Mutating a nanobody against a Roizmanbacteria polymerase beta domain protein

The starting design was a nanobody (VHH) modelled against a polymerase beta domain protein from Candidatus Roizmanbacteria, with its CDR2 and CDR3 loops lying across a patch of helix, loop and strand. All structures and binding outcomes here are predictions, with no experimental measurements behind them.

Target sequence: MGNNLRKYLQVDNHKYMIDKKIKSIVSRYITNVKKQGIPVKGVYIFGSYAKGVANKHSDIDVCIISKKFGIDRQKERILLMNMRSDNDDLIEPHPFSPNDFSNPFDPLAYQIKKQGFLIM

Starting nanobody: EVQLVESGGGLVQAGGSLRLSCAASGFTFSDTSMDWYRQAPGKQRVVVASINTSGRPHYSNSVKGRFTISRDNAKNTVYLQMNSLKPEDTAVYYCAAMVLDELNRNEEYWGQGTQVTVSS

Folding the sequences together gives this model.
Amino acid sequence: MGNNLRKYLQVDNHKYMIDKKIKSIVSRYITNVKKQGIPVKGVYIFGSYAKGVANKHSDIDVCIISKKFGIDRQKERILLMNMRSDNDDLIEPHPFSPNDFSNPFDPLAYQIKKQGFLIM
Amino acid sequence: EVQLVESGGGLVQAGGSLRLSCAASGFTFSDTSMDWYRQAPGKQRVVVASINTSGRPHYSNSVKGRFTISRDNAKNTVYLQMNSLKPEDTAVYYCAAMVLDELNRNEEYWGQGTQVTVSS
Repeated sequence: MGNNLRKYLQVDNHKYMIDKKIKSIVSRYITNVKKQGIPVKGVYIFGSYAKGVANKHSDIDVCIISKKFGIDRQKERILLMNMRSDNDDLIEPHPFSPNDFSNPFDPLAYQIKKQGFLIM
Repeated sequence: EVQLVESGGGLVQAGGSLRLSCAASGFTFSDTSMDWYRQAPGKQRVVVASINTSGRPHYSNSVKGRFTISRDNAKNTVYLQMNSLKPEDTAVYYCAAMVLDELNRNEEYWGQGTQVTVSS
């Protein structure tokens, strides 16, 4: 444990970090999404896992930003859900185009930017 | 150190125009969405306009068609052209940006604000 980590913990008592296992699960899922032909411009984890209040039964809320999204949200979400495996069944994907994600009047996009962690 | 400095506010008659500027430093401006907020006396601070890194704007319904947000990445500056001003536009106007911290979470930064007063 270096001095930087100890100082870091003391300076920010409200600091929270996403579990490495959760990041790994999401990263494997995103690798498959890319293999299915969806260019990924950004990925956020948000919701209970980003807030530090998740348990083992909590959904993993994942925002996926792609220029291929923004036409039919319902079909896009179903597509992303069908790209999950048995090990990814807790992932709840949320598709956004880059432009839709930049809209500050979208309450979900705003929530993700304020509370989420950018993982890629 | 992130700094945002607004200018261009003042007193103007209803129906008039003002152009606000926000000079930014301390972060990679071209990679960052920029927002304008306003706060009327005794009210909550609310977003009125946003511009993403590709130059795509978003506006609140109350200012759409009257305000135009723009950016100049060469000058690290974002602008708000305010036309057809109304007394209800009277507020302190703030420039804002969300800049990623070392944990890949956004930190929100604000300027000092510039007063806009619209007389009837």

Residues are numbered sequentially along each chain, not by an antibody scheme. On one side of the interface, binder Ser50 and His58 in CDR2 and Val47 and Ser60 in the framework gathered around the target loop carrying Pro104 and Phe105. Nearby, binder Asn52 hydrogen-bonded to target Asn99 and Ser102, and binder Arg56 leaned on that same asparagine.

On the other side, CDR3 residues Met98, Asn106 and Glu108 met the target helix carrying Tyr110, Lys113 and Lys114. Binder Asn104 and Arg105 lay along the target strand at Phe117 and Leu118. Each round made one mutation in the parent sequence, meaning the best design up to that point.

1. N104W replaced binder Asn104 in CDR3, which rested against target Leu118 and hydrogen-bonded to its backbone through both main chain and side chain. The variant was predicted to bind far less strongly. It had no reliable placement on the target, possibly because a bulky indole could not reproduce the small amide's hydrogen bond.

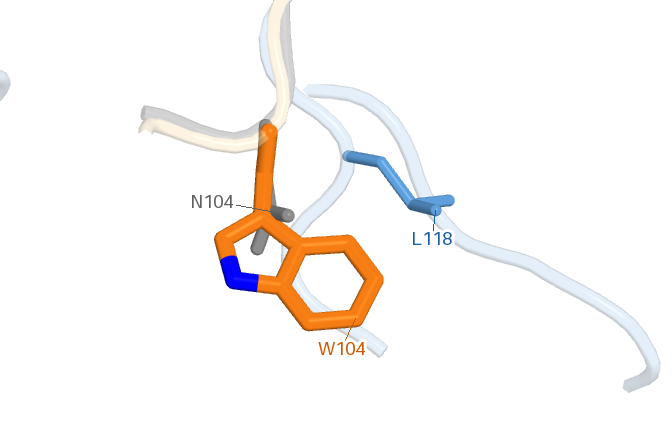
N104W laid onto the parent's pose near target Leu118, with the old side chain gray, the new one orange and the target blue. Dashes in these pictures mark polar contacts in a single prediction; the discussion ignores those that don't recur across predictions.

2. Consider R105L, at the CDR3 arginine that lay against target Phe117. It badly hurt predicted binding, and the model could not settle on a binding geometry. Arginine can lay its flat, positive tip against an aromatic ring, an interaction that leucine's hydrophobicity may not have replaced.

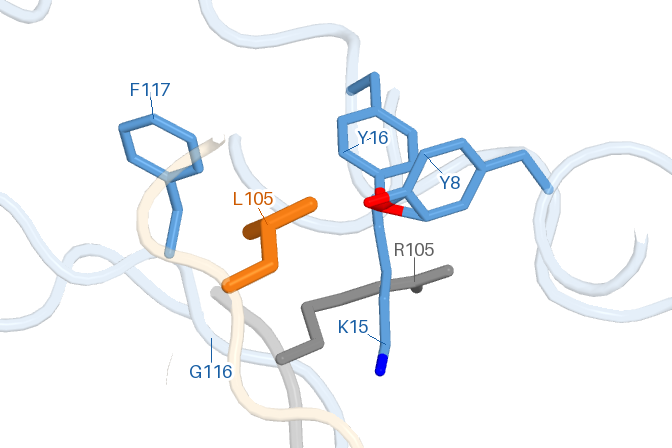
R105L with target Tyr8, Lys15, Tyr16, Gly116 and Phe117.

3. S50T added a methyl group to binder Ser50, a CDR2 residue touching target Pro104. Its effect on binding was computed, and the call was strongly unfavorable. No dependable complex emerged, but the space beside the proline may have been too tight for a branched side chain.

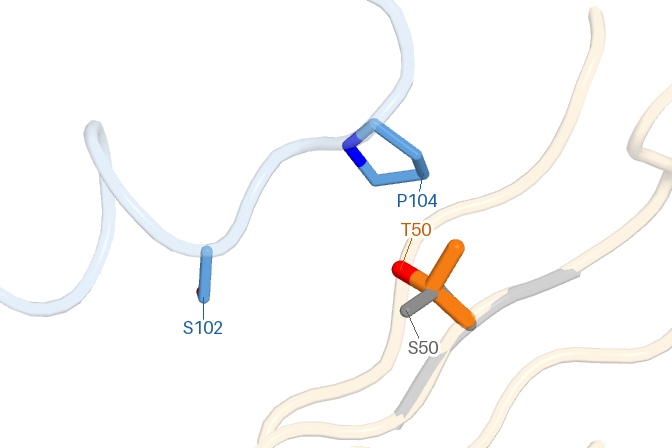
S50T laid onto the parent's pose, with target Ser102 and Pro104.

4. H58T changed binder His58 in CDR2, which lay across target Asn103, Pro104 and Phe105. In this binder, the mutation sharply reduced predicted binding and left the pose uncertain. Threonine probably could not cover the loop as the flat imidazole ring had.

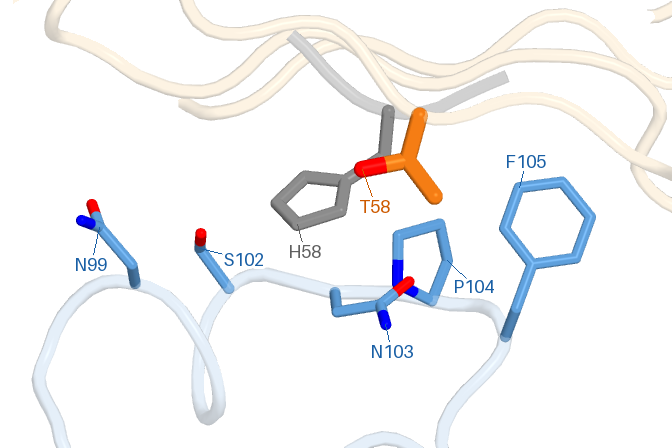
H58T with target Asn99 and Ser102 through Phe105.

5. S50D put a carboxylate where binder Ser50 met target Pro104. The variant was expected to bind much more weakly, and its contacts could not be assigned with confidence. Aspartate, like threonine, is larger than serine, so crowding could explain both results, perhaps with an added cost here for burying a charge.

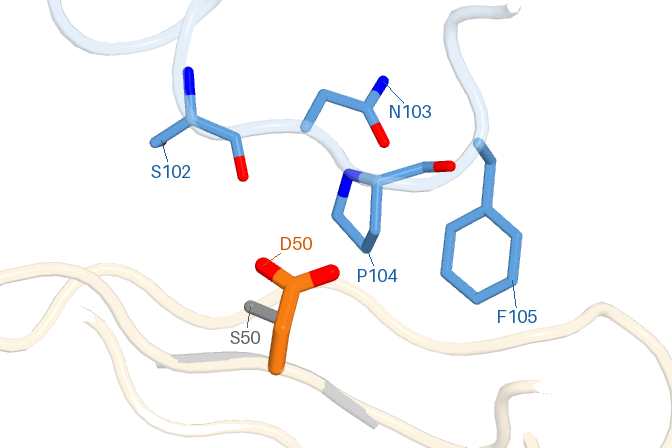
S50D laid onto the parent's pose, with target Ser102 through Phe105.

6. Take H58K, which substituted lysine for the binder histidine covering target Asn103 through Phe105. It greatly harmed modelled binding, with no trustworthy pose. Lysine has plenty of reach, which suggested that length was no substitute for the ring's shape.

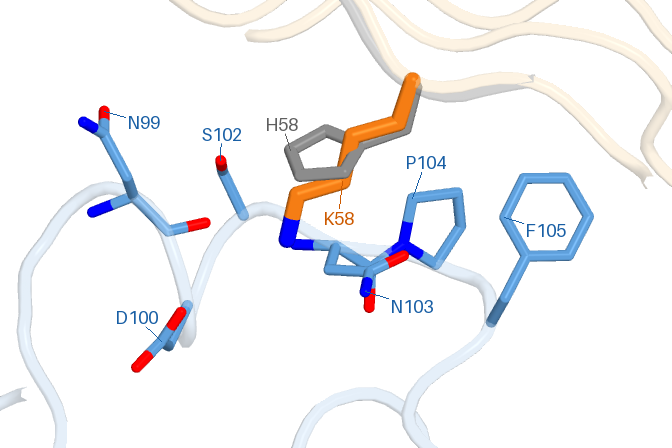
H58K laid onto the parent's pose, with target Asn99, Asp100 and Ser102 through Phe105.

7. H58S placed a small hydroxyl side chain where binder His58 touched the target's Pro104 loop. The binding prediction was strongly unfavorable, and the nanobody's position was unresolved. Branched, long and small replacements had now fared alike, consistent with a need for the ring against proline and phenylalanine.

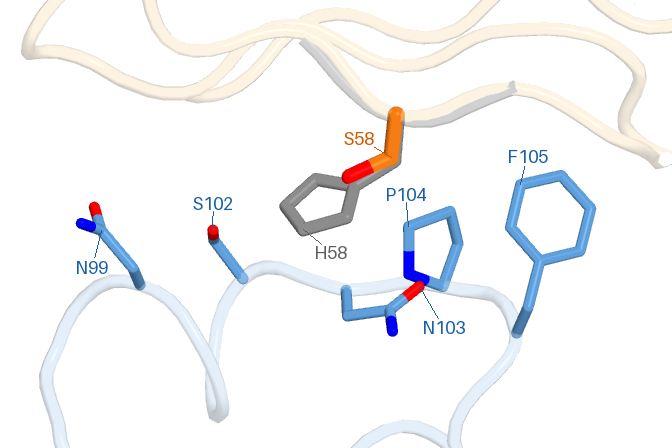
H58S laid onto the parent's pose, with target Asn99 and Ser102 through Phe105.

8. N106L altered binder Asn106 in CDR3, whose side chain hydrogen-bonded to the backbone of target Lys113. Here the mutation cut computed binding severely, and no clear arrangement was found. Leucine is close to asparagine in shape but has no polar atoms in its side chain, so the lost bond was a plausible cause.

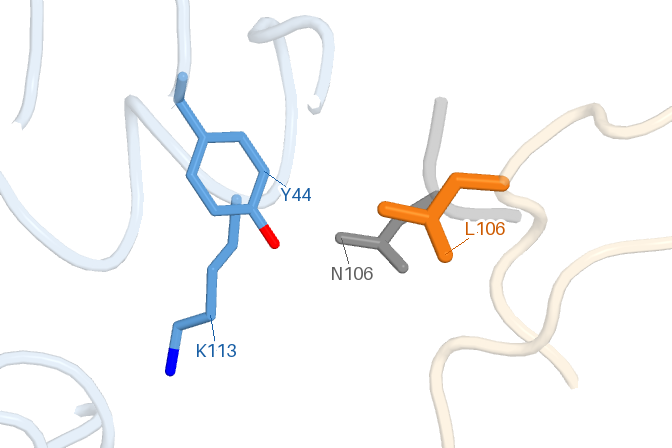
N106L laid onto the parent's pose, with target Tyr44 and Lys113.

9. R105E reversed the charge of binder Arg105, the partner of target Phe117. The variant was predicted to bind far less well and could not be placed reliably. Glutamate and leucine both lack arginine's reach and positive guanidinium group, either of which may have mattered beside the aromatic ring.

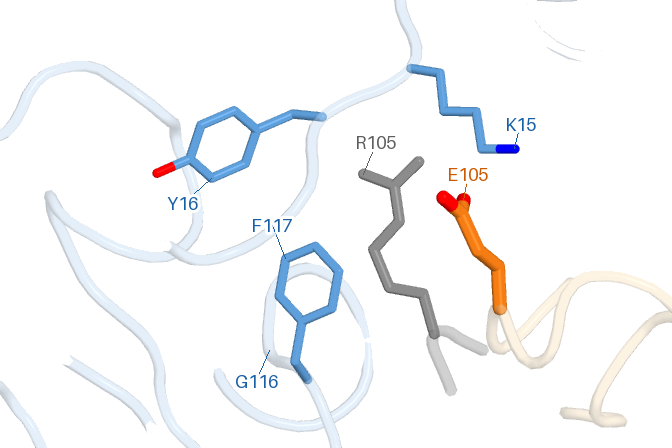
R105E laid onto the parent's pose, with target Lys15, Tyr16, Gly116 and Phe117.

10. Now consider N104D, which kept the shape of the binder asparagine bonded to the backbone of target Leu118. It hurt predicted binding greatly, leaving no credible pose. Aspartate's charged side chain cannot donate a hydrogen bond, so the amide's NH2 group may have been the important feature.

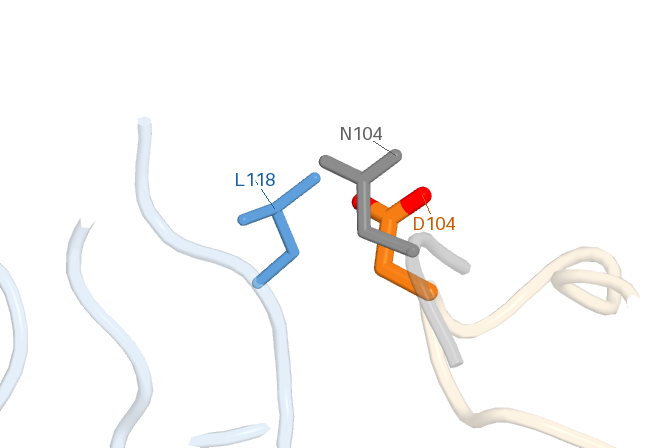
N104D with target Leu118.

11. L100N put a polar residue at binder Leu100 in CDR3, which only grazed target Leu118. The computed verdict on binding was strongly unfavorable, and the complex was poorly defined. So faint a contact did not explain the loss, although the leucine may have helped hold CDR3 in shape.

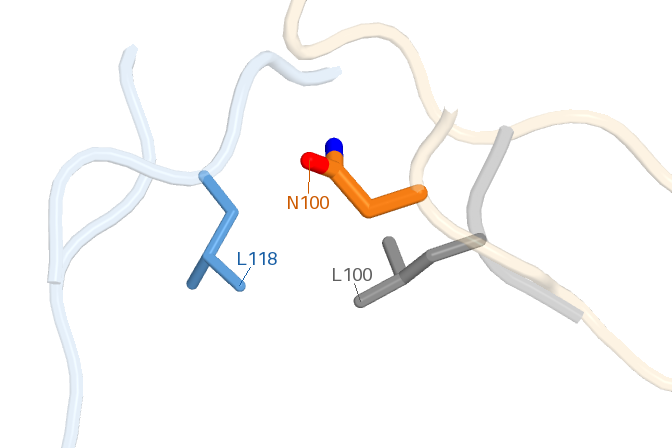
L100N with target Leu118.

12. N104E introduced a longer, acidic side chain where binder Asn104 paired with target Leu118. In this nanobody, it steeply lowered expected binding and gave no convincing pose. Together with tryptophan and aspartate, glutamate suggested that the target's backbone called for a compact hydrogen-bond donor here.

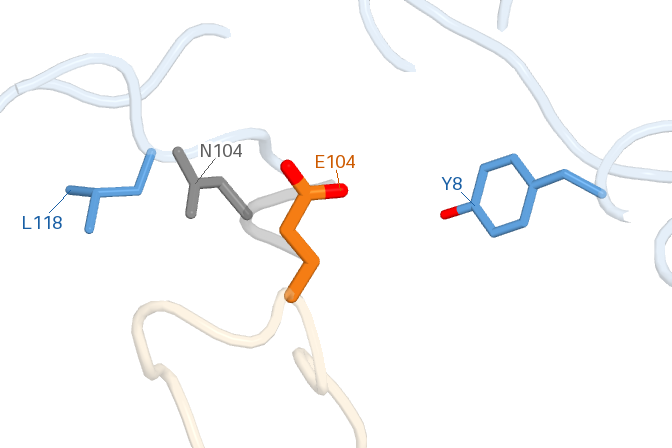
N104E laid onto the parent's pose, with target Tyr8 and Leu118.

13. R56T shortened binder Arg56 in CDR2, which leaned on target Asn99. The variant was predicted to bind far more strongly and replaced the starting design as the parent sequence. Thr56 stayed against target Asn99 and gained a hydrogen bond to it. A short hydroxyl side chain probably met that amide at a suitable distance, with less flexibility to lose than arginine.

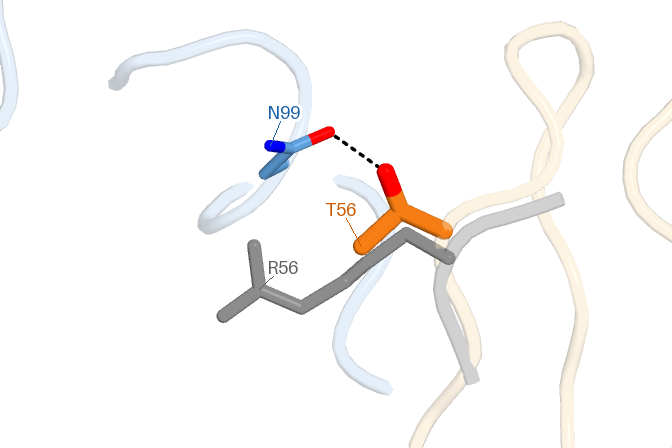
R56T with target Asn99.

14. Turn to L103V, which trimmed a CDR3 leucine that rested on target Lys15 and Met17 in the new parent sequence. It hurt predicted binding severely. The nanobody took a different pose, in which Val103 had no lasting contact with the target. The contacts alone did not explain so large an effect, though valine's branching next to the backbone may have altered the loop's conformation.

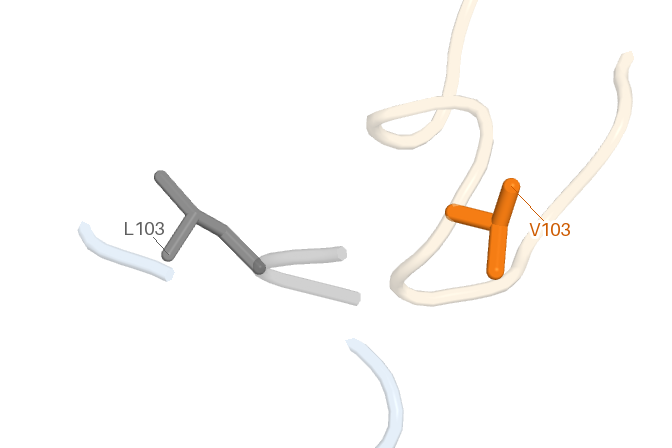
L103V with the parent binder laid onto the new pose and no target residue close enough to draw.

15. D101E lengthened binder Asp101, a CDR3 residue with no consistent target contact. The predicted effect on binding was unfavorable, so the parent sequence kept aspartate. Glu101 found no steady partner either, and the contacts left the decline unexplained.

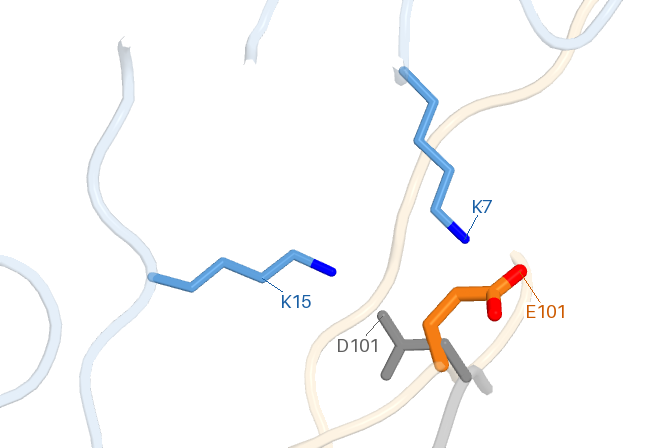
D101E with target Lys7 and Lys15.

16. S33D added a negative charge at binder Ser33 in CDR1, which just brushed target Ser102. In this binder, the mutation boosted predicted binding and joined R56T in the parent sequence. Asp33 formed a salt bridge with target Lys113, so the gain probably came from giving a lightly used position an oppositely charged partner.

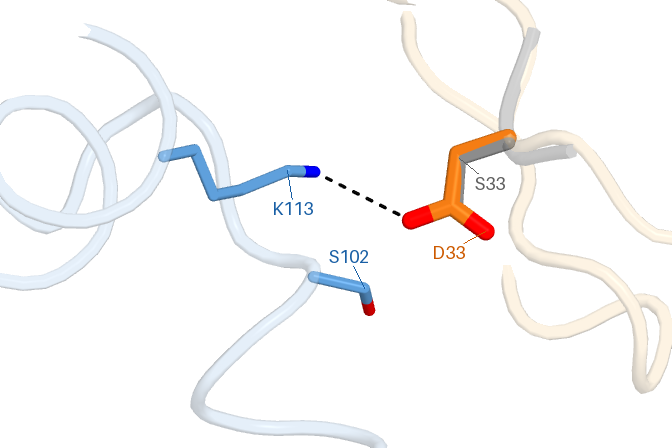
S33D with target Ser102 and Lys113.

17. L103D placed an acid where binder Leu103 lay against target Lys15 and Met17. The variant was expected to bind about as strongly as the parent sequence and was not carried forward. Asp103 made only glancing contact with target Lys15 and Phe117. The leucine's packing therefore seemed dispensable, at least with Asp33 present, although weak attraction to the lysine may have offset a loss.

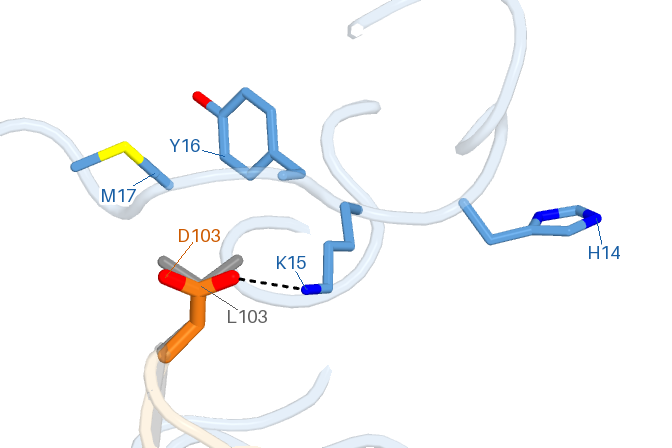
L103D with target His14, Lys15, Tyr16 and Met17.

The best design overall was R56T+S33D. Its predicted binding was far better than that of the starting design, and its interface was modelled with moderate confidence.

Final nanobody: EVQLVESGGGLVQAGGSLRLSCAASGFTFSDTDMDWYRQAPGKQRVVVASINTSGTPHYSNSVKGRFTISRDNAKNTVYLQMNSLKPEDTAVYYCAAMVLDELNRNEEYWGQGTQVTVSS

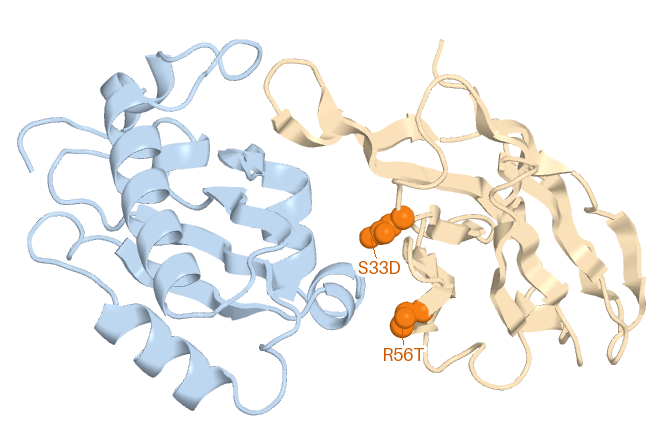
The whole final complex, with the target pale blue, the binder pale orange and the R56T+S33D side chains as orange spheres.

Around the target's Pro104 and Phe105, the predictions favored a close fit, with a small serine at binder position 50 and a histidine ring at 58. Beside target Asn99, they preferred a short hydrogen-bonding threonine at binder position 56 to a long arginine. Binder Val47, Asn52 and Ser60 completed this side but were never varied.

Along the target's lysine-bearing helix, the predictions favored an aspartate at binder position 33 for the charge of Lys113 and an asparagine at 106 for its backbone. Binder Met98 lay against this helix and binder Glu108 formed a salt bridge with target Lys114, both untested. At the target's strand, the preferred partners were a compact, neutral amide at binder position 104 for Leu118 and an arginine at 105 for Phe117.

The changes to avoid in the binder, by these predictions, were enlarging Ser50, removing the His58 ring, and trading away Arg105 or the amides at 104 and 106. CDR3 also called for care beyond its main contacts: asparagine at 100, glutamate at 101 and valine at 103 were disfavored, although aspartate at 103 was tolerated. Overall, the predictions favored keeping the snug packing and backbone hydrogen bonds while adding short polar partners for target Asn99 and Lys113.